# Fitting a nanobody to the loops and strands of a cupin

A surface that mixes exposed backbone, aromatic rings and charged side chains asks a binder to cover greasy patches without stranding polar groups. That is the problem posed by this site on a cupin type-2 domain-containing protein from Rhodobacterales. All structures here are predictions, and effects on binding come from scoring their interfaces, not from experiments.

Target: MSDYVPAEVTVFADDDRVRVTRFRFPPRGETGWHVHAHAYVVTPTVGGVLTMVDAEGNATEHTLTTGEAYYRPSGVAHNVVNLSDAVVEFVETEIK

Starting nanobody: EVQLVESGGGLVQAGGSLRLSCVASGITVSDSILAWYRQPPGNERDWVATINDDLTAYADSVKGRFTVSRDNAKNTLYLQMNSLEPEDTATYYCWDFYNQIWGQGTLVTVSS

Here is the predicted structure of the unmutated complex.
Amino acid sequence: MSDYVPAEVTVFADDDRVRVTRFRFPPRGETGWHVHAHAYVVTPTVGGVLTMVDAEGNATEHTLTTGEAYYRPSGVAHNVVNLSDAVVEFVETEIK
Amino acid sequence: EVQLVESGGGLVQAGGSLRLSCVASGITVSDSILAWYRQPPGNERDWVATINDDLTAYADSVKGRFTVSRDNAKNTLYLQMNSLEPEDTATYYCWDFYNQIWGQGTLVTVSS
């Protein structure tokens, strides 16, 4: 079994215009490999550091600051992992 | 209840082809982010391919040989595997992103 556990994923809304999903990462939490077909806004609710792994295996740390939302375009495949010792959490709003 | 059921595994000779199926219930495959993973004997699960709407992505080790696709009318995810190599031997799993669930797996054995 890997050292990772699934992130907690909760879908709050999913209609023709938006999908709103909360991701909560305990230490060693991971999303699994995915790609977004739509642009989205990330709103950190519990800030911290997450690691994004791309399809080429490159790992990049991203610091999320509670309450400081940011935009991302639709993207390439990645896996998001919490390698820190603290919970990190954000709400993701996809714009369809 | 969300369920993913893989099928289509078996024994195939190197250089051969095989198509895996993953029938979904409790979700609609066209509304989901779905992936194939594989677990070689004695090893951890490795990501193989992801599909979301019209976007697909592949691990380097399978690019050009494997194709992920779906049939929305049958609510089914496929993995077409061509030019199979012994290193492709693994249990193959489909996986759903929003529910974080796995199927039971289907074994593929590639012999020389």

Both chains are numbered sequentially, without an antibody numbering scheme. The nanobody's CDR2 and framework lie along a target loop running from Trp33 to Ala37, while CDR3 reaches strands bearing target Val11, Arg19 and Phe23. Every mutation is in the nanobody, and each mutant is built on the current lead, initially the starting design.

## The strand face and neighbouring loop

Asp31→Gln + Gln100→Ser scores far below the starting design. Asp31's backbone hydrogen bond to target Arg19 disappears. The short Ser100 only grazes the target, giving up glutamine's contact with target Val9 and its hydrogen bond to the backbone of target Thr31. Either loss could matter.

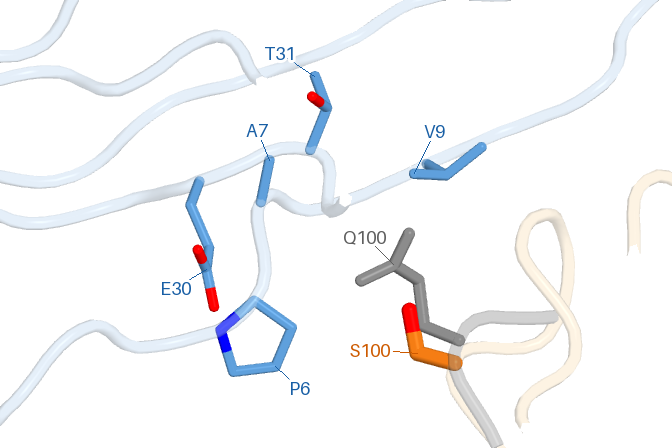
Gln100→Ser near target Pro6, Val9 and Thr31, with the old side chain gray, the new one orange and target residues blue. Each close-up shows one of several predicted models, with close polar atoms joined by dashes; only those that persist from model to model count as bonds in the text.

With Asn52→Asp + Tyr98→His, predicted affinity rises, and both mutations are carried forward. Position 52 trades a hydrogen bond to the backbone of target Val35 for one to that of Ala37, and rests against both residues, despite the like charge of target Glu94 nearby. His98 keeps tyrosine's hydrogen bond to target Arg19, loses the one to Glu94 and adds contact with Thr21. The two contributions cannot be separated.

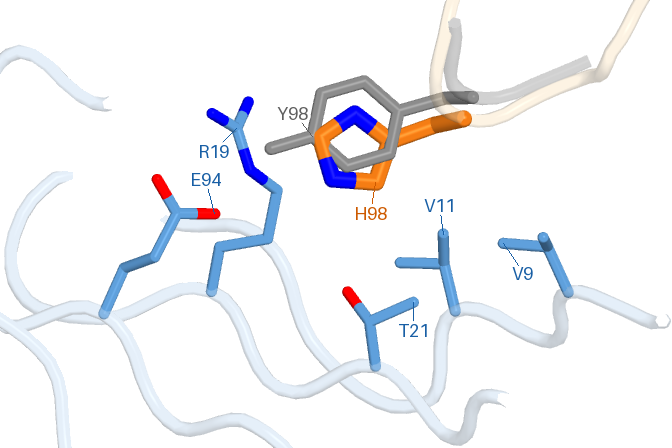
Tyr98→His beside target Val11, Arg19, Thr21 and Glu94.

Phe97→Leu is a better predicted binder and becomes the current lead. Both side chains touch target Phe23, Thr31 and His34, so the contacts alone do not explain the gain. The smaller, more flexible leucine may fit among them more comfortably.

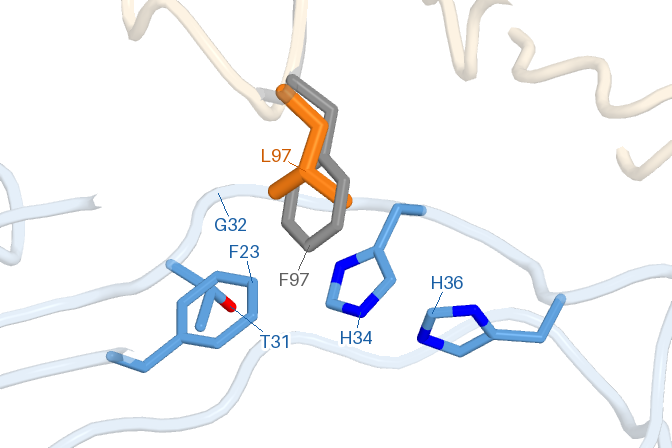
Phe97→Leu among target Phe23, Thr31 and His34.

## CDR2 along the Trp33–Ala37 loop

Thr50→Val + Leu55→Ile scores above the current lead and replaces it. Valine swaps threonine's hydroxyl for a methyl and adds target Trp33 to its contacts with His34 and Val35, plausibly suiting these largely nonpolar neighbours. Ile55 stays against target Val35 and Ala37 but leaves Gly75.

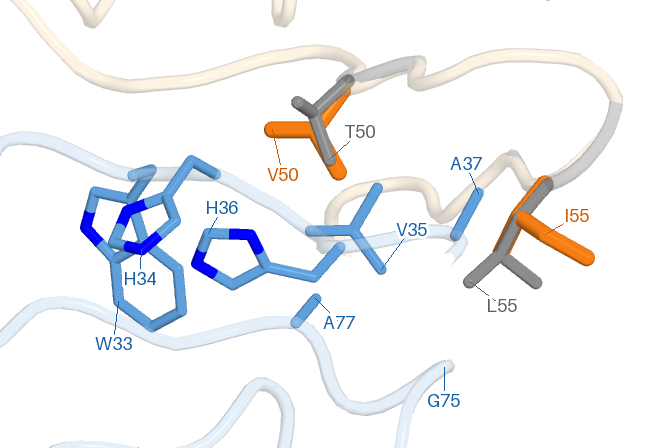
Thr50→Val + Leu55→Ile along target Trp33, His34, Val35 and Ala37.

## CDR3 and CDR1 around Thr31 and His34

Gln100→Trp is predicted to be deleterious. The indole spreads over target Pro6, Glu30, Thr31 and Gly32, but the Val9 contact and the hydrogen bond to Thr31's backbone vanish. The nanobody's Leu97 also loses touch with that threonine. Extra surface apparently cannot replace a well-placed amide.

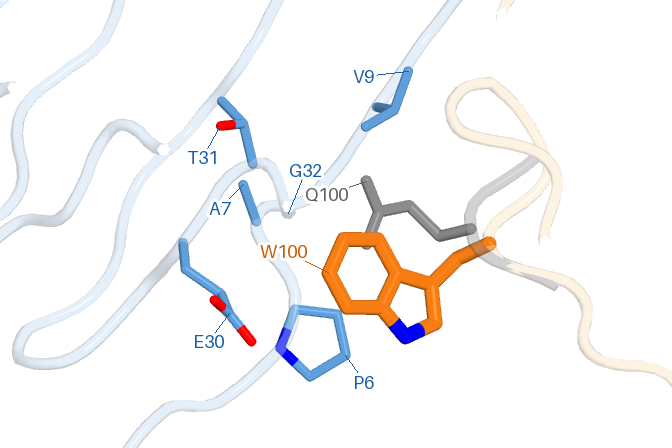
Gln100→Trp near target Pro6, Glu30, Thr31 and Gly32.

Predicted affinity falls sharply with Ile33→Met + Leu97→Phe. Met33 meets target His34 instead of isoleucine's partners, Arg19 and His36, while Phe97 restores a ring already disfavored. Target Arg19 gains a salt bridge with the nanobody's Asp52 but loses its hydrogen bond to Asp31's backbone, suggesting a wider rearrangement.

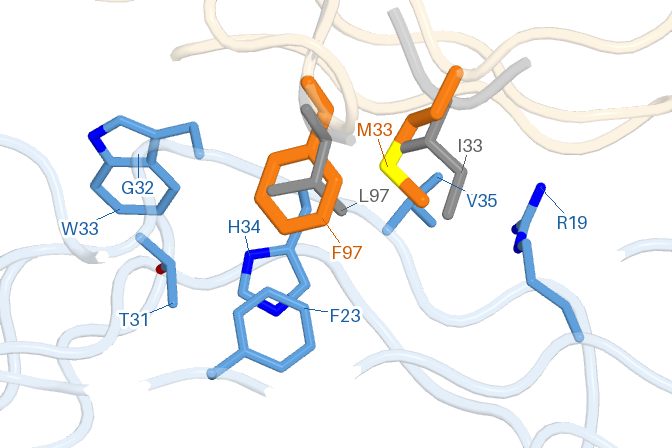
Ile33→Met + Leu97→Phe with target Arg19, Phe23, Thr31 and His34.

## CDR2 and its CDR3 neighbours

Asp52→Trp + Leu97→Phe is a much poorer predicted binder, and its placement on the target is too uncertain to read contacts from. Tryptophan may be too large for the spot where aspartate bonds to the backbone of target Ala37, though Phe97 may share the blame.

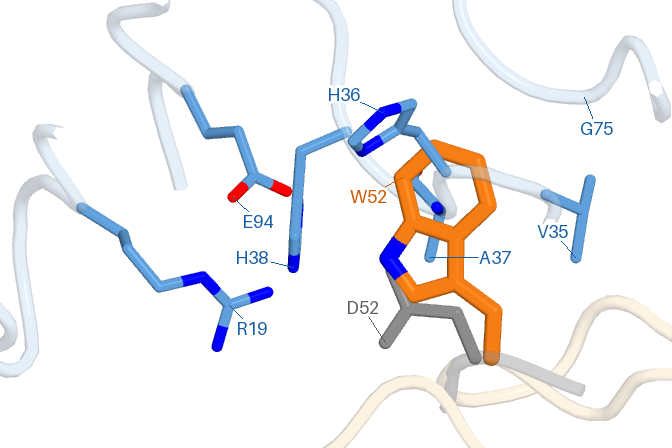
Asp52→Trp near target Val35, His36 and Ala37, with the mutant laid onto the earlier design's pose.

Val50→Trp scores far below the current lead and yields no reliable binding geometry. Valine sits directly against target Trp33, His34 and Val35, which probably leave no room for an indole.

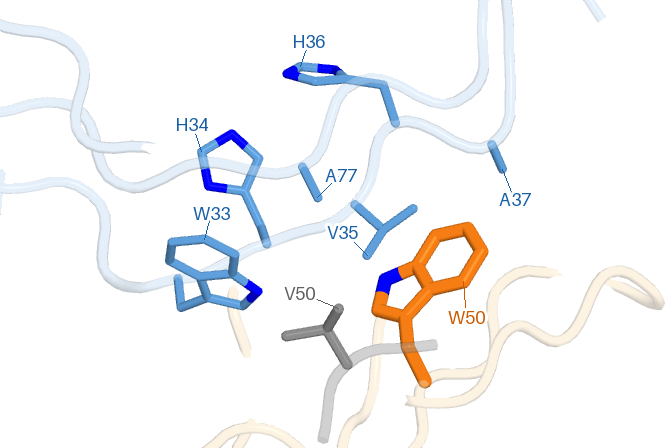
Val50→Trp beside target Trp33, His34 and Val35.

Ile55→Arg + His98→Tyr is predicted to bind much more weakly. Arg55 keeps isoleucine's contacts and adds hydrogen bonds to target Ser74 and the backbone of Gly75, while Tyr98 regains its bond to target Glu94. These gains leave the drop unexplained, although stripping water from arginine's charge could be costly.

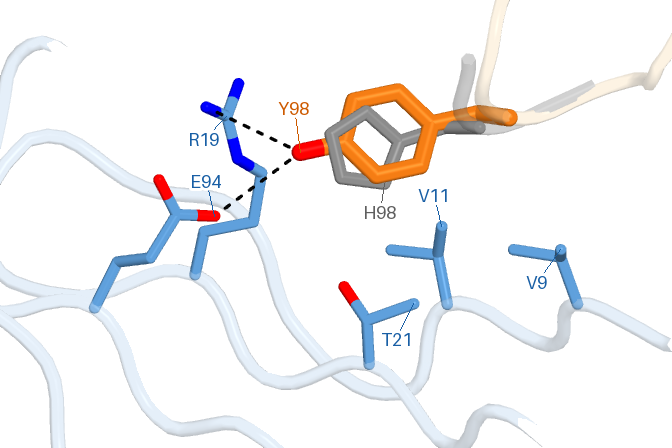
His98→Tyr beside target Val11, Arg19, Thr21 and Glu94.

Val50→Tyr + Ile51→Gln is predicted to be strongly deleterious, with no trustworthy model of the complex. Tyrosine may crowd the target loop, as tryptophan seemed to. Ile51 only brushes target Val35, so a polar replacement might instead disturb the nanobody's own packing.

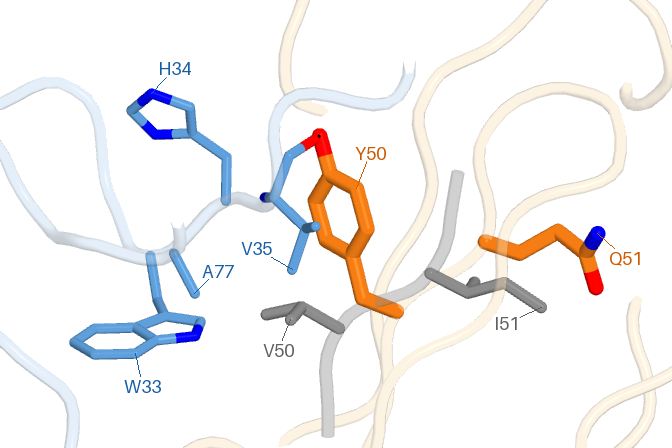
Val50→Tyr + Ile51→Gln near target Trp33, His34 and Val35.

## CDR1 and CDR2 between Arg19 and Ala37

Predicted affinity falls with Asp31→Ser + Val50→Ile. Ser31 preserves the backbone hydrogen bond to target Arg19, and Ile50 adds target Ala77 to valine's contacts. Nothing obvious is lost, but the larger side chain may fit less well, or Asp31's negative charge may help near the arginine.

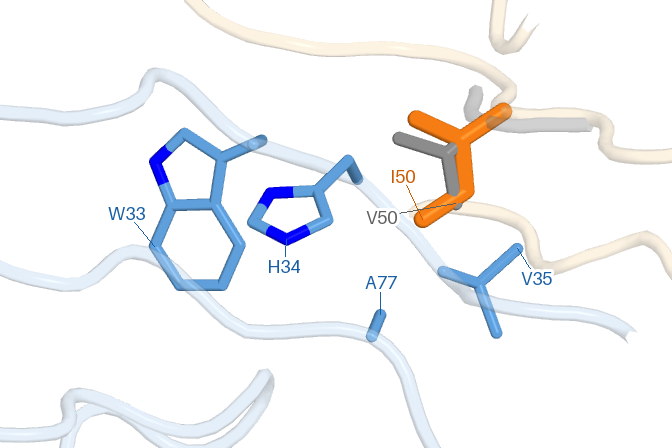
Val50→Ile beside target Trp33, His34, Val35 and Ala77.

Ile33→Glu + Ile55→Leu scores well below the current lead, a large drop. Glu33 forms a salt bridge with target Arg19 and a hydrogen bond to Val35's backbone, but leaves His36 and brings another negative charge near Glu94. Leu55 keeps isoleucine's partners, while the nanobody's Leu97 loses target Phe23.

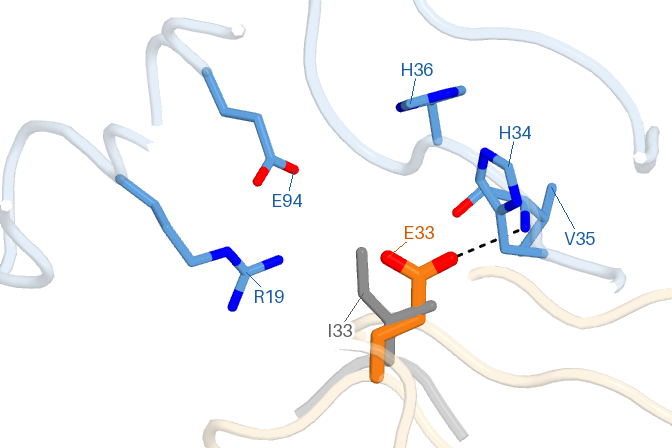
Ile33→Glu among target Arg19, His34, Val35, His36 and Glu94.

Asp53→Gly is predicted to be neutral and is not kept. Both residues merely skim target Ala37, so this side chain seems to contribute little.

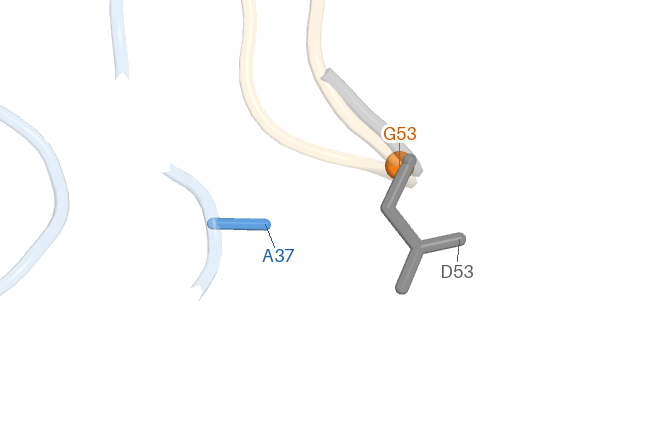
Asp53→Gly next to target Ala37.

Ile55→Leu alone scores about level with the current lead, which stays. Either isomer covers target Val35 and Ala37. This points to Glu33 as the likely liability in the Ile33→Glu pair, and to Val50 as the likely source of the gain when Ile55 first arrived.

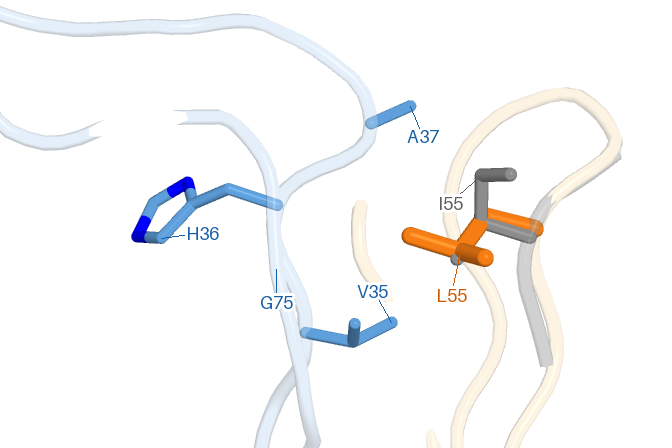
Ile55→Leu against target Val35 and Ala37.

Val50→Ile + Asp53→Gly is a far poorer predicted binder, with no dependable placement on the target. Since Gly53 alone is neutral, suspicion falls on Ile50, perhaps aggravated by a looser CDR2 backbone.

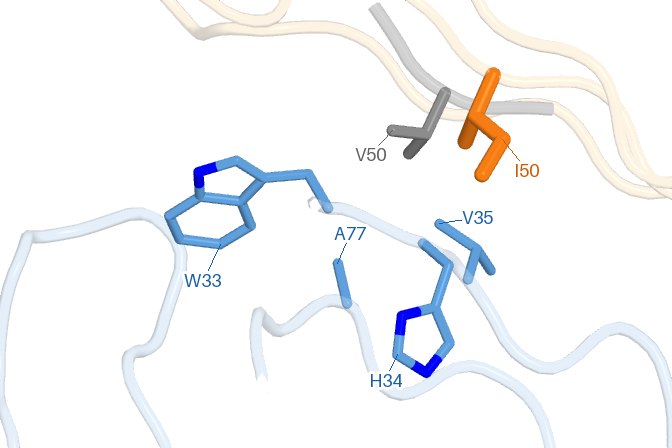
Val50→Ile near target Trp33, His34, Val35 and Ala77.

## The patch beside Phe23

With Ile51→Val + Leu97→Arg, predicted affinity plunges and the model cannot settle on a binding mode. Arginine would put a long, charged side chain where leucine meets target Phe23, Thr31 and His34. That seems more disruptive than trimming position 51, though neither is tested alone.

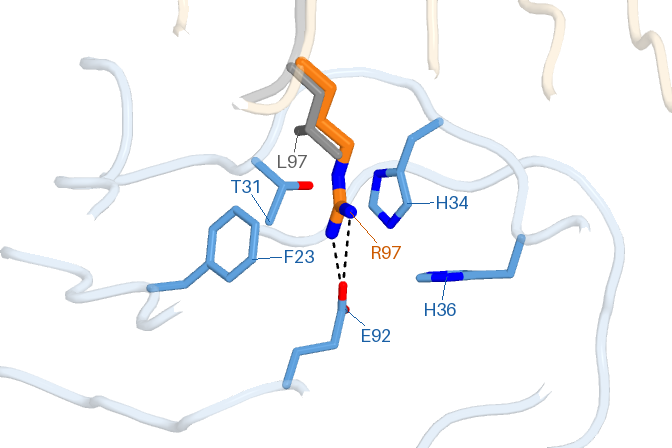
Leu97→Arg near target Phe23, Thr31, His34 and His36.

## What this target wants

The best design carries Thr50→Val + Asn52→Asp + Leu55→Ile + Phe97→Leu + Tyr98→His. It scores far above the start, and its interface is predicted with confidence.

Final nanobody: EVQLVESGGGLVQAGGSLRLSCVASGITVSDSILAWYRQPPGNERDWVAVIDDDITAYADSVKGRFTVSRDNAKNTLYLQMNSLEPEDTATYYCWDLHNQIWGQGTLVTVSS

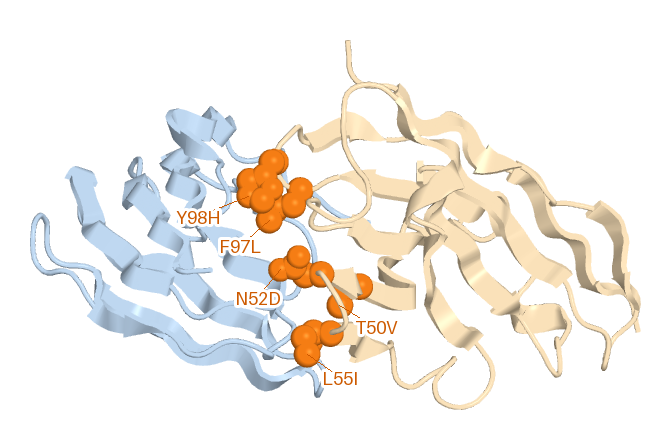
The whole final complex, with the target pale blue, the nanobody pale orange and side chains that differ from the start as orange spheres.

The predictions favor compact aliphatic side chains along the target's His34 loop: valine at nanobody position 50, leucine at 97, isoleucine at 33, and isoleucine or leucine at 55. Nanobody Tyr37, Trp47 and Trp95, never varied, cover the target's Thr31–Trp33 stretch.

Around these, the favored polar groups are Gln100 and Asp52, which bond to the backbone of target Thr31 and Ala37, and His98 and the Asp31 backbone, which engage target Arg19. Asp52 and His98 are supported only as a pair, and position 53 tolerates glycine on its own.

The predictions argue against anything larger than valine at 50, phenylalanine at 97 and tryptophan at 100. Mutants that add charge at 33, 55 or 97 also fare badly, though each carries a second mutation. On this surface, an extra hydrogen bond or salt bridge is no guarantee of tighter predicted binding.